Changing a nanobody against a ricin B lectin domain

The target is a ricin B lectin domain-containing protein from jawed vertebrates: MIPSFGAFYQAVTMHRQKPDNRVPDHQDIAFGALQQGSNCLDTLGHFADGVVGVYECHNAGGNQEWALTKGKSVKHMDLCLTVVDRVAGSLIKLQGCRDNDSRQKWEQIENNAKLRHVGSNLCLDSRNTRSGGLTVEICNPSLSQQWKFTLNLQQ

The starting binder is a nanobody: QVQLVESGGGLVQPGGSLRLSCAASGFTFSHYAPGWYRQAPGKQRELVARFLRSGFALYADSVKGRFTISGDNAKNTVYLQMNSLKPEDTAVYYCNAIDPGGGYPAPYPQYWGQGTQVTVSS

Folding the sequences together gives this model.
Amino acid sequence: MIPSFGAFYQAVTMHRQKPDNRVPDHQDIAFGALQQGSNCLDTLGHFADGVVGVYECHNAGGNQEWALTKGKSVKHMDLCLTVVDRVAGSLIKLQGCRDNDSRQKWEQIENNAKLRHVGSNLCLDSRNTRSGGLTVEICNPSLSQQWKFTLNLQQ
Amino acid sequence: QVQLVESGGGLVQPGGSLRLSCAASGFTFSHYAPGWYRQAPGKQRELVARFLRSGFALYADSVKGRFTISGDNAKNTVYLQMNSLKPEDTAVYYCNAIDPGGGYPAPYPQYWGQGTQVTVSS
Repeated sequence: MIPSFGAFYQAVTMHRQKPDNRVPDHQDIAFGALQQGSNCLDTLGHFADGVVGVYECHNAGGNQEWALTKGKSVKHMDLCLTVVDRVAGSLIKLQGCRDNDSRQKWEQIENNAKLRHVGSNLCLDSRNTRSGGLTVEICNPSLSQQWKFTLNLQQ
Repeated sequence: QVQLVESGGGLVQPGGSLRLSCAASGFTFSHYAPGWYRQAPGKQRELVARFLRSGFALYADSVKGRFTISGDNAKNTVYLQMNSLKPEDTAVYYCNAIDPGGGYPAPYPQYWGQGTQVTVSS
């Protein structure tokens, strides 16, 4: 009979050979996929100055892995969601994260069901993803503004 | 050729345990994020657990604390340990592996097993 204790211990502690996503840490207040129904916020494989979009959720990290930090950034790796202009309809772009950049400050509102840009009080909105990308818009009850993280790490 | 083969399903009483296995051939799990989905009759397939490339595991709220995903890279196999089983856990369980991107665009290649039945009934 194969020893079950040794195999069980080994299986429990084994991890992927080379992780290329991060784990949440004490600087994170929310983490994982940022979900809107069956779609998730997705970098689309873009880098700095790239737009973001939505894509069918796979819940496997990669281009759909985001964190909201105590510093109020919504980040993927070293890139942060950035409001281009502080007016409704303005595009969201990825930019290098900078601690003092007010264009990169976000907060969860309405029981963690929406993301609002702190300086403008505009909400992240997917209504224009087919025409150019995610934007900020006047906050409203639209489903295009409903966003939930997989994990909320604060009470 | 790429294959995922599930095993370990069966009939079990409420409160019991099962361990599912998913063996992969034609690729290595270390490049993919493996996971388990389940589908009950008349319902949509739902994610049960995902083993991220970071080593972090995600669980559906309905199974958190009862189910554990793990892997054995040497056997190219991923497992789902299911404890404290409930009738609501009755479903076909599917192994999945996906390349979720990492600075490159969609599409995201993924593979599915054929499923293994788990039935929790008194």

The site is mostly loops, including target H58 to N63, with D42 and Y55 on strands. The binder meets it mainly through its three CDR loops. Numbering runs sequentially along each chain, without an antibody scheme. All structures and binding effects here are computed, and none is measured. Each step is compared with the working design, the best so far.

1. Problem: Binder G55, in CDR2, has no lasting target contact. What does G to K at position 55 do to the interaction?

Solution: It is predicted to loosen it, and the change is dropped. The variant cannot be placed reliably. Contacts offer no explanation, though the loop may need glycine's flexibility.

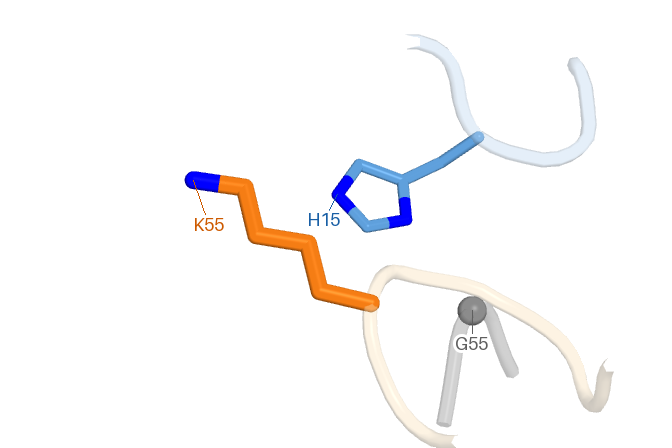
G to K at position 55, laid onto the earlier pose near target H15, with the old side chain gray, the new one orange and target residues blue. Only one of the repeated predictions is pictured each time, with dashes for its possible hydrogen bonds; the text goes by what most predictions agree on, which may be fewer bonds.

2. Problem: Binder P100, in CDR3, rests against target H58, A60, G61 and G62 and shares a backbone hydrogen bond with N63. Could you say whether P to M at position 100 is favourable?

Solution: No, it is predicted to be strongly unfavourable, so proline stays. No dependable pose emerges. Proline's compact, rigid ring probably shapes CDR3 to fit this glycine-rich loop.

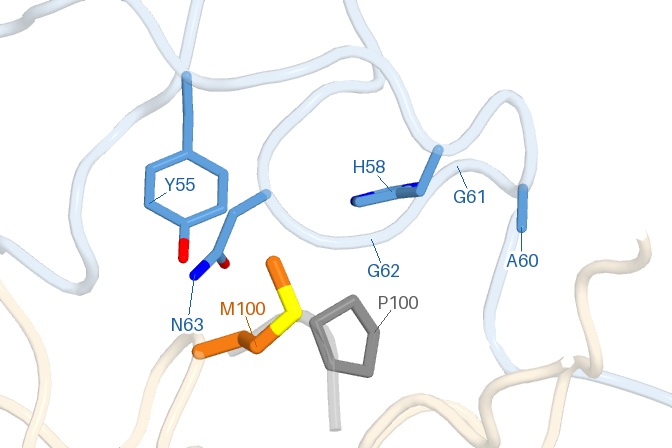
P to M at position 100, with target H58 and A60 to N63.

3. Problem: Binder S54, in CDR2, lies against target N21 and R22. Does S to G at position 54 favour or disfavour binding?

Solution: It is predicted to disfavour binding and is discarded. The pose becomes uncertain. Glycine may sacrifice a small polar contact and slacken the loop.

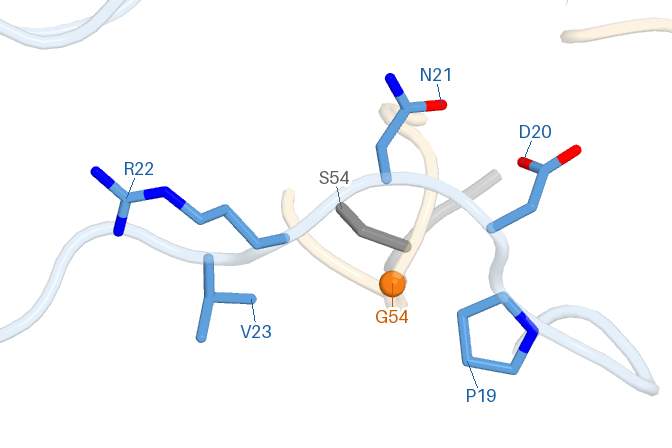
S to G at position 54, laid onto the earlier pose beside target P19 to V23.

4. Problem: Binder Y108, in CDR3, hydrogen-bonds to target D42 and N63 and leans on Y55 and H58. What does Y to M at position 108 do?

Solution: It loosens the predicted interaction greatly, so tyrosine stays. The binder finds no convincing placement. Methionine lacks both the ring and the hydroxyl that likely anchor this spot.

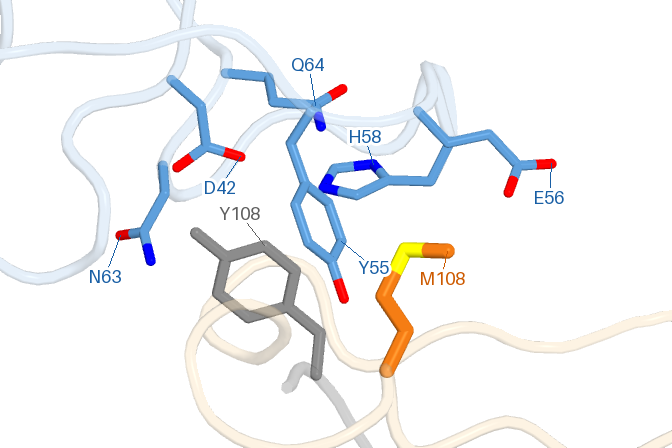
Y to M at position 108, with target D42, Y55, H58 and N63.

5. Problem: Binder A33, in CDR1, only grazes target R16 and A60. Is A to L at position 33 favourable?

Solution: No, the prediction is much worse, and alanine stays. With no trustworthy pose, the cause is unclear, but leucine may crowd the neighbouring loops.

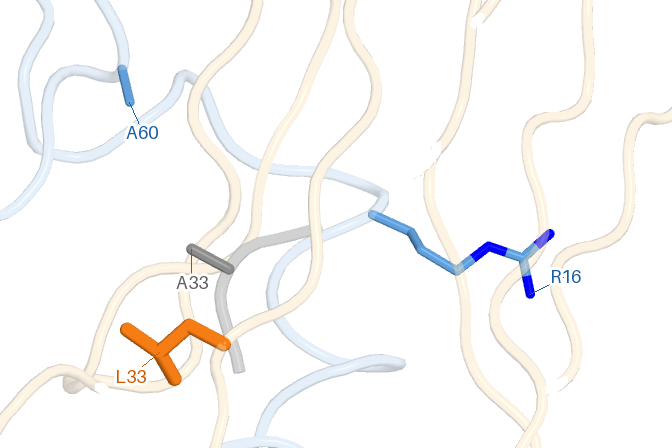
A to L at position 33, with target R16 and A60.

6. Problem: Binder L52, in CDR2, touches target A60. Does L to T at position 52 favour or disfavour binding?

Solution: It favours predicted binding and enters the working design. T52 meets target A60 and G61. As the pose shifts, binder R53 gains a backbone hydrogen bond with target A60 but leaves R16, and binder R50 trades its bond to target H58 for contact with N59. The smaller side chain probably lets the backbones approach.

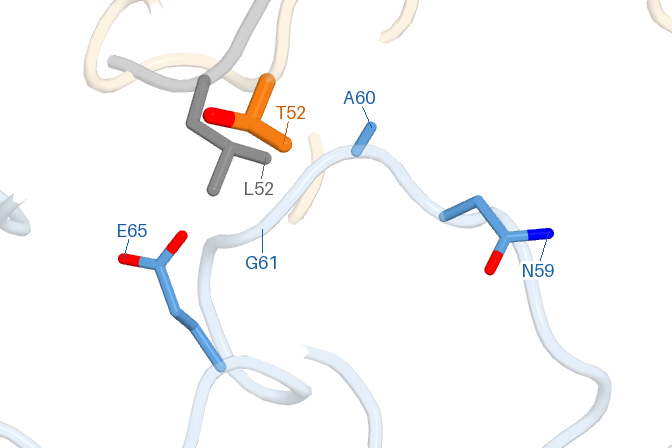
L to T at position 52, with target N59, A60, G61 and E65.

7. Problem: Binder R53 forms a salt bridge with target D20, besides its bond to A60. In CDR3, binder G101 and G102 brush target D20 and N63, and G101 also G62. What do R to I at position 53, G to F at position 101 and G to R at position 102 do together?

Solution: They tighten the modelled interaction, and all three are kept. I53 loses the salt bridge but retains the backbone bond. F101 lies against target G62 and hydrogen-bonds through its backbone to N63, which R102 only skims. In the shifted pose, binder Y104 reaches target L44. Better coverage of the target loop may outweigh the lost bridge, but no single change can be credited.

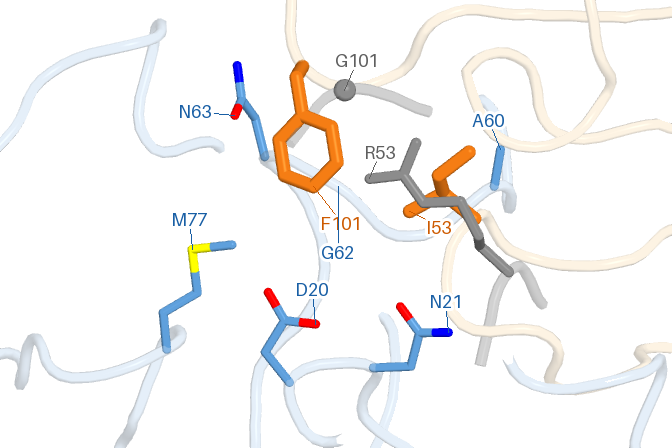
R to I at position 53 and G to F at position 101, with target D20, A60, G62 and N63.

8. Problem: Binder S30, in CDR1, now has no steady contact, T52 touches target A60 and G61, and Y108 bonds to target D42 beside Y55 and H58. Are S to A at position 30, T to R at position 52 and Y to F at position 108 favourable together?

Solution: No, they are predicted to be very unfavourable, and all are dropped. The binder shifts, with A30 meeting target V12 and H15, and R52 forming a salt bridge with target E65. F108 keeps the ring contacts but loses the D42 bond, and binder F101 loses its bond to target N63. Those losses may outweigh the gains, though the blame cannot be apportioned.

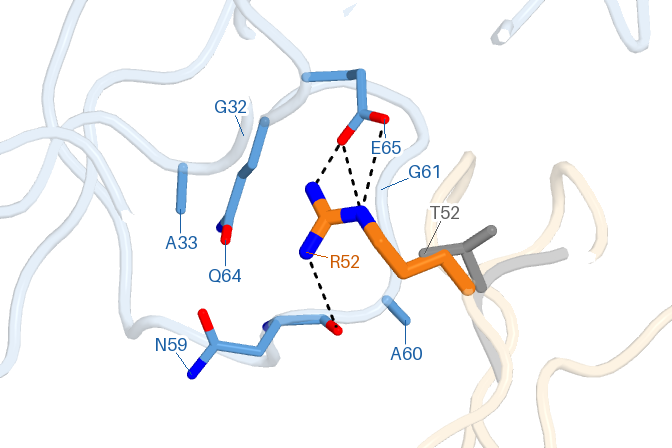
T to R at position 52, with the old binder laid onto the new pose near target N59, A60 and E65.

9. Problem: Binder P109, in CDR3, makes no regular target contact. Does P to R at position 109 favour or disfavour binding?

Solution: It does neither in the prediction and is not adopted. The pose moves, but arginine also stays clear of the target, which likely explains the indifference.

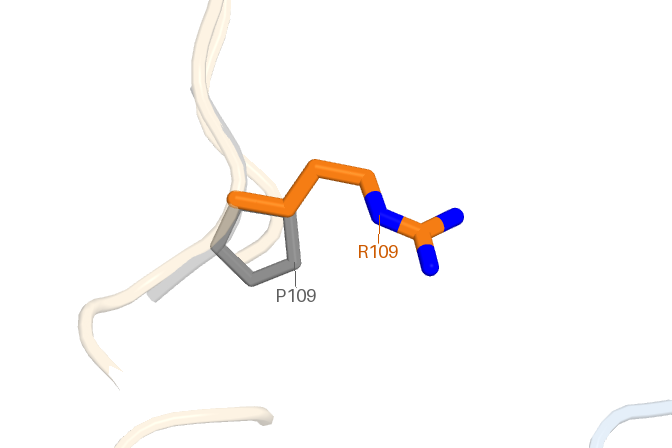
P to R at position 109, with the old binder laid onto the new pose and no target residue close enough to draw.

10. Problem: Binder A57, in CDR2, has no steady partner on the target. What does A to L at position 57 do?

Solution: Nothing notable; the predicted interaction holds, and alanine stays. A shift brings binder P34 against target F5, but leucine itself finds no partner, so its bulk probably goes unused.

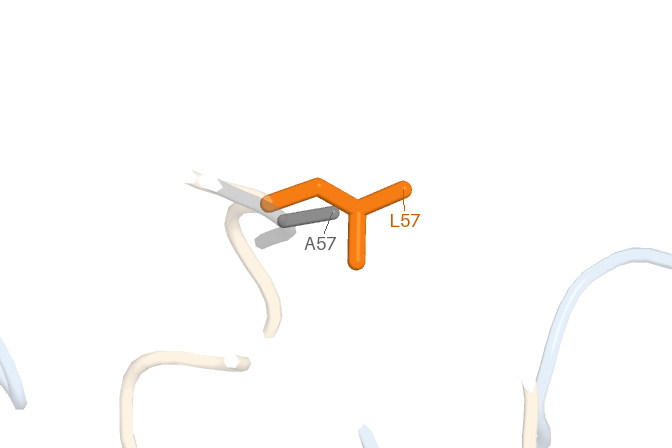
A to L at position 57, with the old binder laid onto the new pose and no target residue within drawing range.

11. Problem: Binder Y104, in CDR3, rests on target L44 and Y55. Could you say whether Y to F at position 104 is favourable?

Solution: It is predicted to be neutral and is not carried forward. Phenylalanine touches the same residues, suggesting that the hydroxyl adds little here.

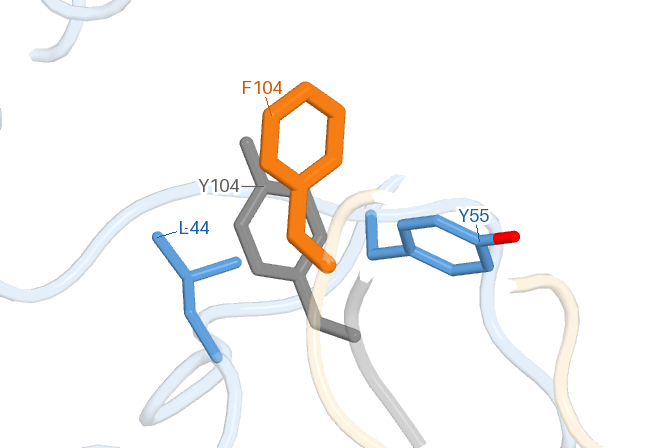
Y to F at position 104, with target L44 and Y55.

12. Problem: Binder Y108 bonds to target D42 and sits against Y55 and H58. Does Y to W at position 108 favour or disfavour binding?

Solution: It strongly disfavours predicted binding and is rejected. Tryptophan touches target Y55, E56 and H58 but makes no bond to D42, and binder I98 slips off target H58. Every replacement tried here lacks tyrosine's hydroxyl, so that group probably matters.

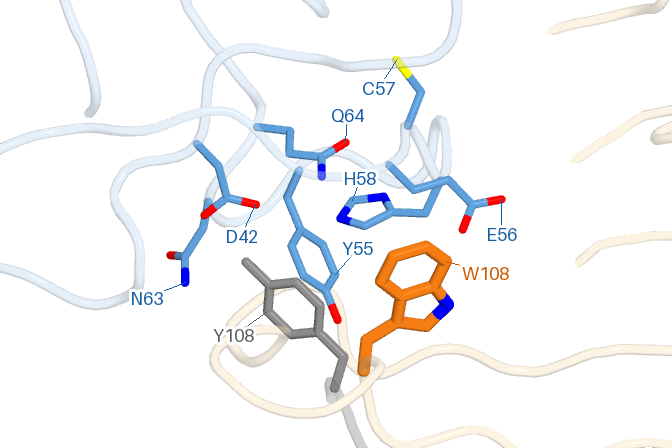
Y to W at position 108, with target D42, Y55, E56 and H58.

13. Problem: Binder Y104 still lies against target L44 and Y55. What does Y to G at position 104 do?

Solution: It is predicted to tighten the interaction and joins the working design. Glycine only brushes target D42, L44, G45 and Y55, but binder G103 gains a backbone hydrogen bond to target N63 as the pose adjusts. Removing the ring, which phenylalanine preserves, may let CDR3 settle better.

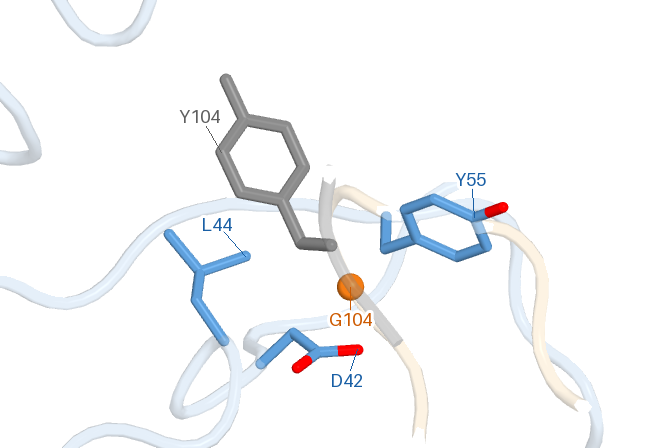
Y to G at position 104, with target D42, L44 and Y55.

14. Problem: Binder S54 now bonds to the backbone of target R22, G55 grazes target F8, and P100 covers target A60 to G62 and bonds to N63. Are S to K at position 54, G to K at position 55 and P to N at position 100 favourable together?

Solution: No, predicted binding falls sharply, and none is kept. The pose is unresolved. Each position has also fared poorly when changed alone, so any of them could contribute.

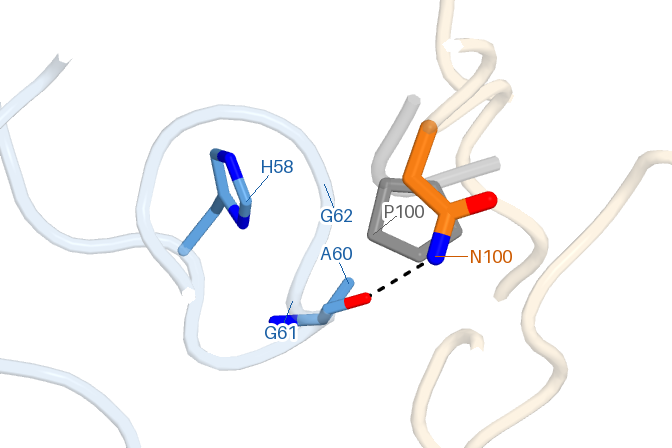
P to N at position 100, with target H58, A60, G61 and G62.

15. Problem: Binder T52 touches target A60. Does T to I at position 52 favour or disfavour binding?

Solution: It is expected to disfavour binding, so threonine stays. The pose shifts, yet isoleucine still touches A60, so contacts do not explain the loss. Since leucine also trails threonine, a small or polar side chain seems preferred.

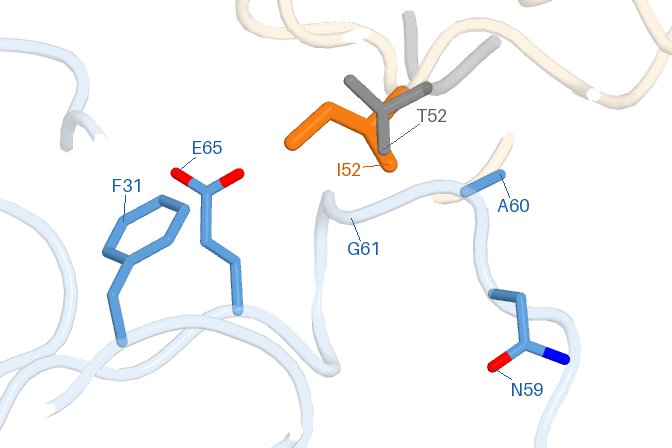
T to I at position 52, with target F31, N59, A60, G61 and E65.

The best design overall comes from step 13 and carries T52, I53, F101, R102 and G104. It is predicted to bind far better than the start, with a confidently modelled interface: QVQLVESGGGLVQPGGSLRLSCAASGFTFSHYAPGWYRQAPGKQRELVARFTISGFALYADSVKGRFTISGDNAKNTVYLQMNSLKPEDTAVYYCNAIDPFRGGPAPYPQYWGQGTQVTVSS

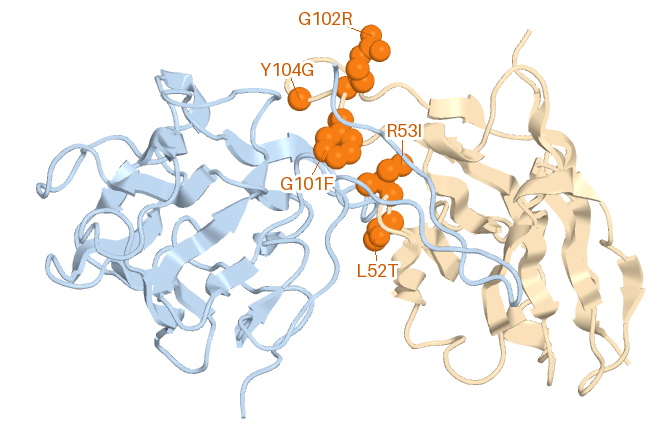
The final complex, with the target pale blue, the binder pale orange and side chains that differ from the start as orange spheres.

The predictions favour a binder that hugs the target's H58 to N63 loop, with backbone hydrogen bonds from binder position 53 to A60 and from positions 100, 101 and 103 to N63. They favour rigid proline at binder position 100 and tyrosine at 108, whose ring meets target Y55 and H58 while its hydroxyl reaches D42. Small residues suit the surrounding binder positions: alanine at 33, threonine at 52, serine at 54, and glycine at 55 and 104. I53, F101 and R102 are supported only as a set, and the changes tried at 57 and 109 make little difference. The things to avoid are replacing binder P100 or Y108, removing the serine at 54, and adding bulk at 33, 52 or 55.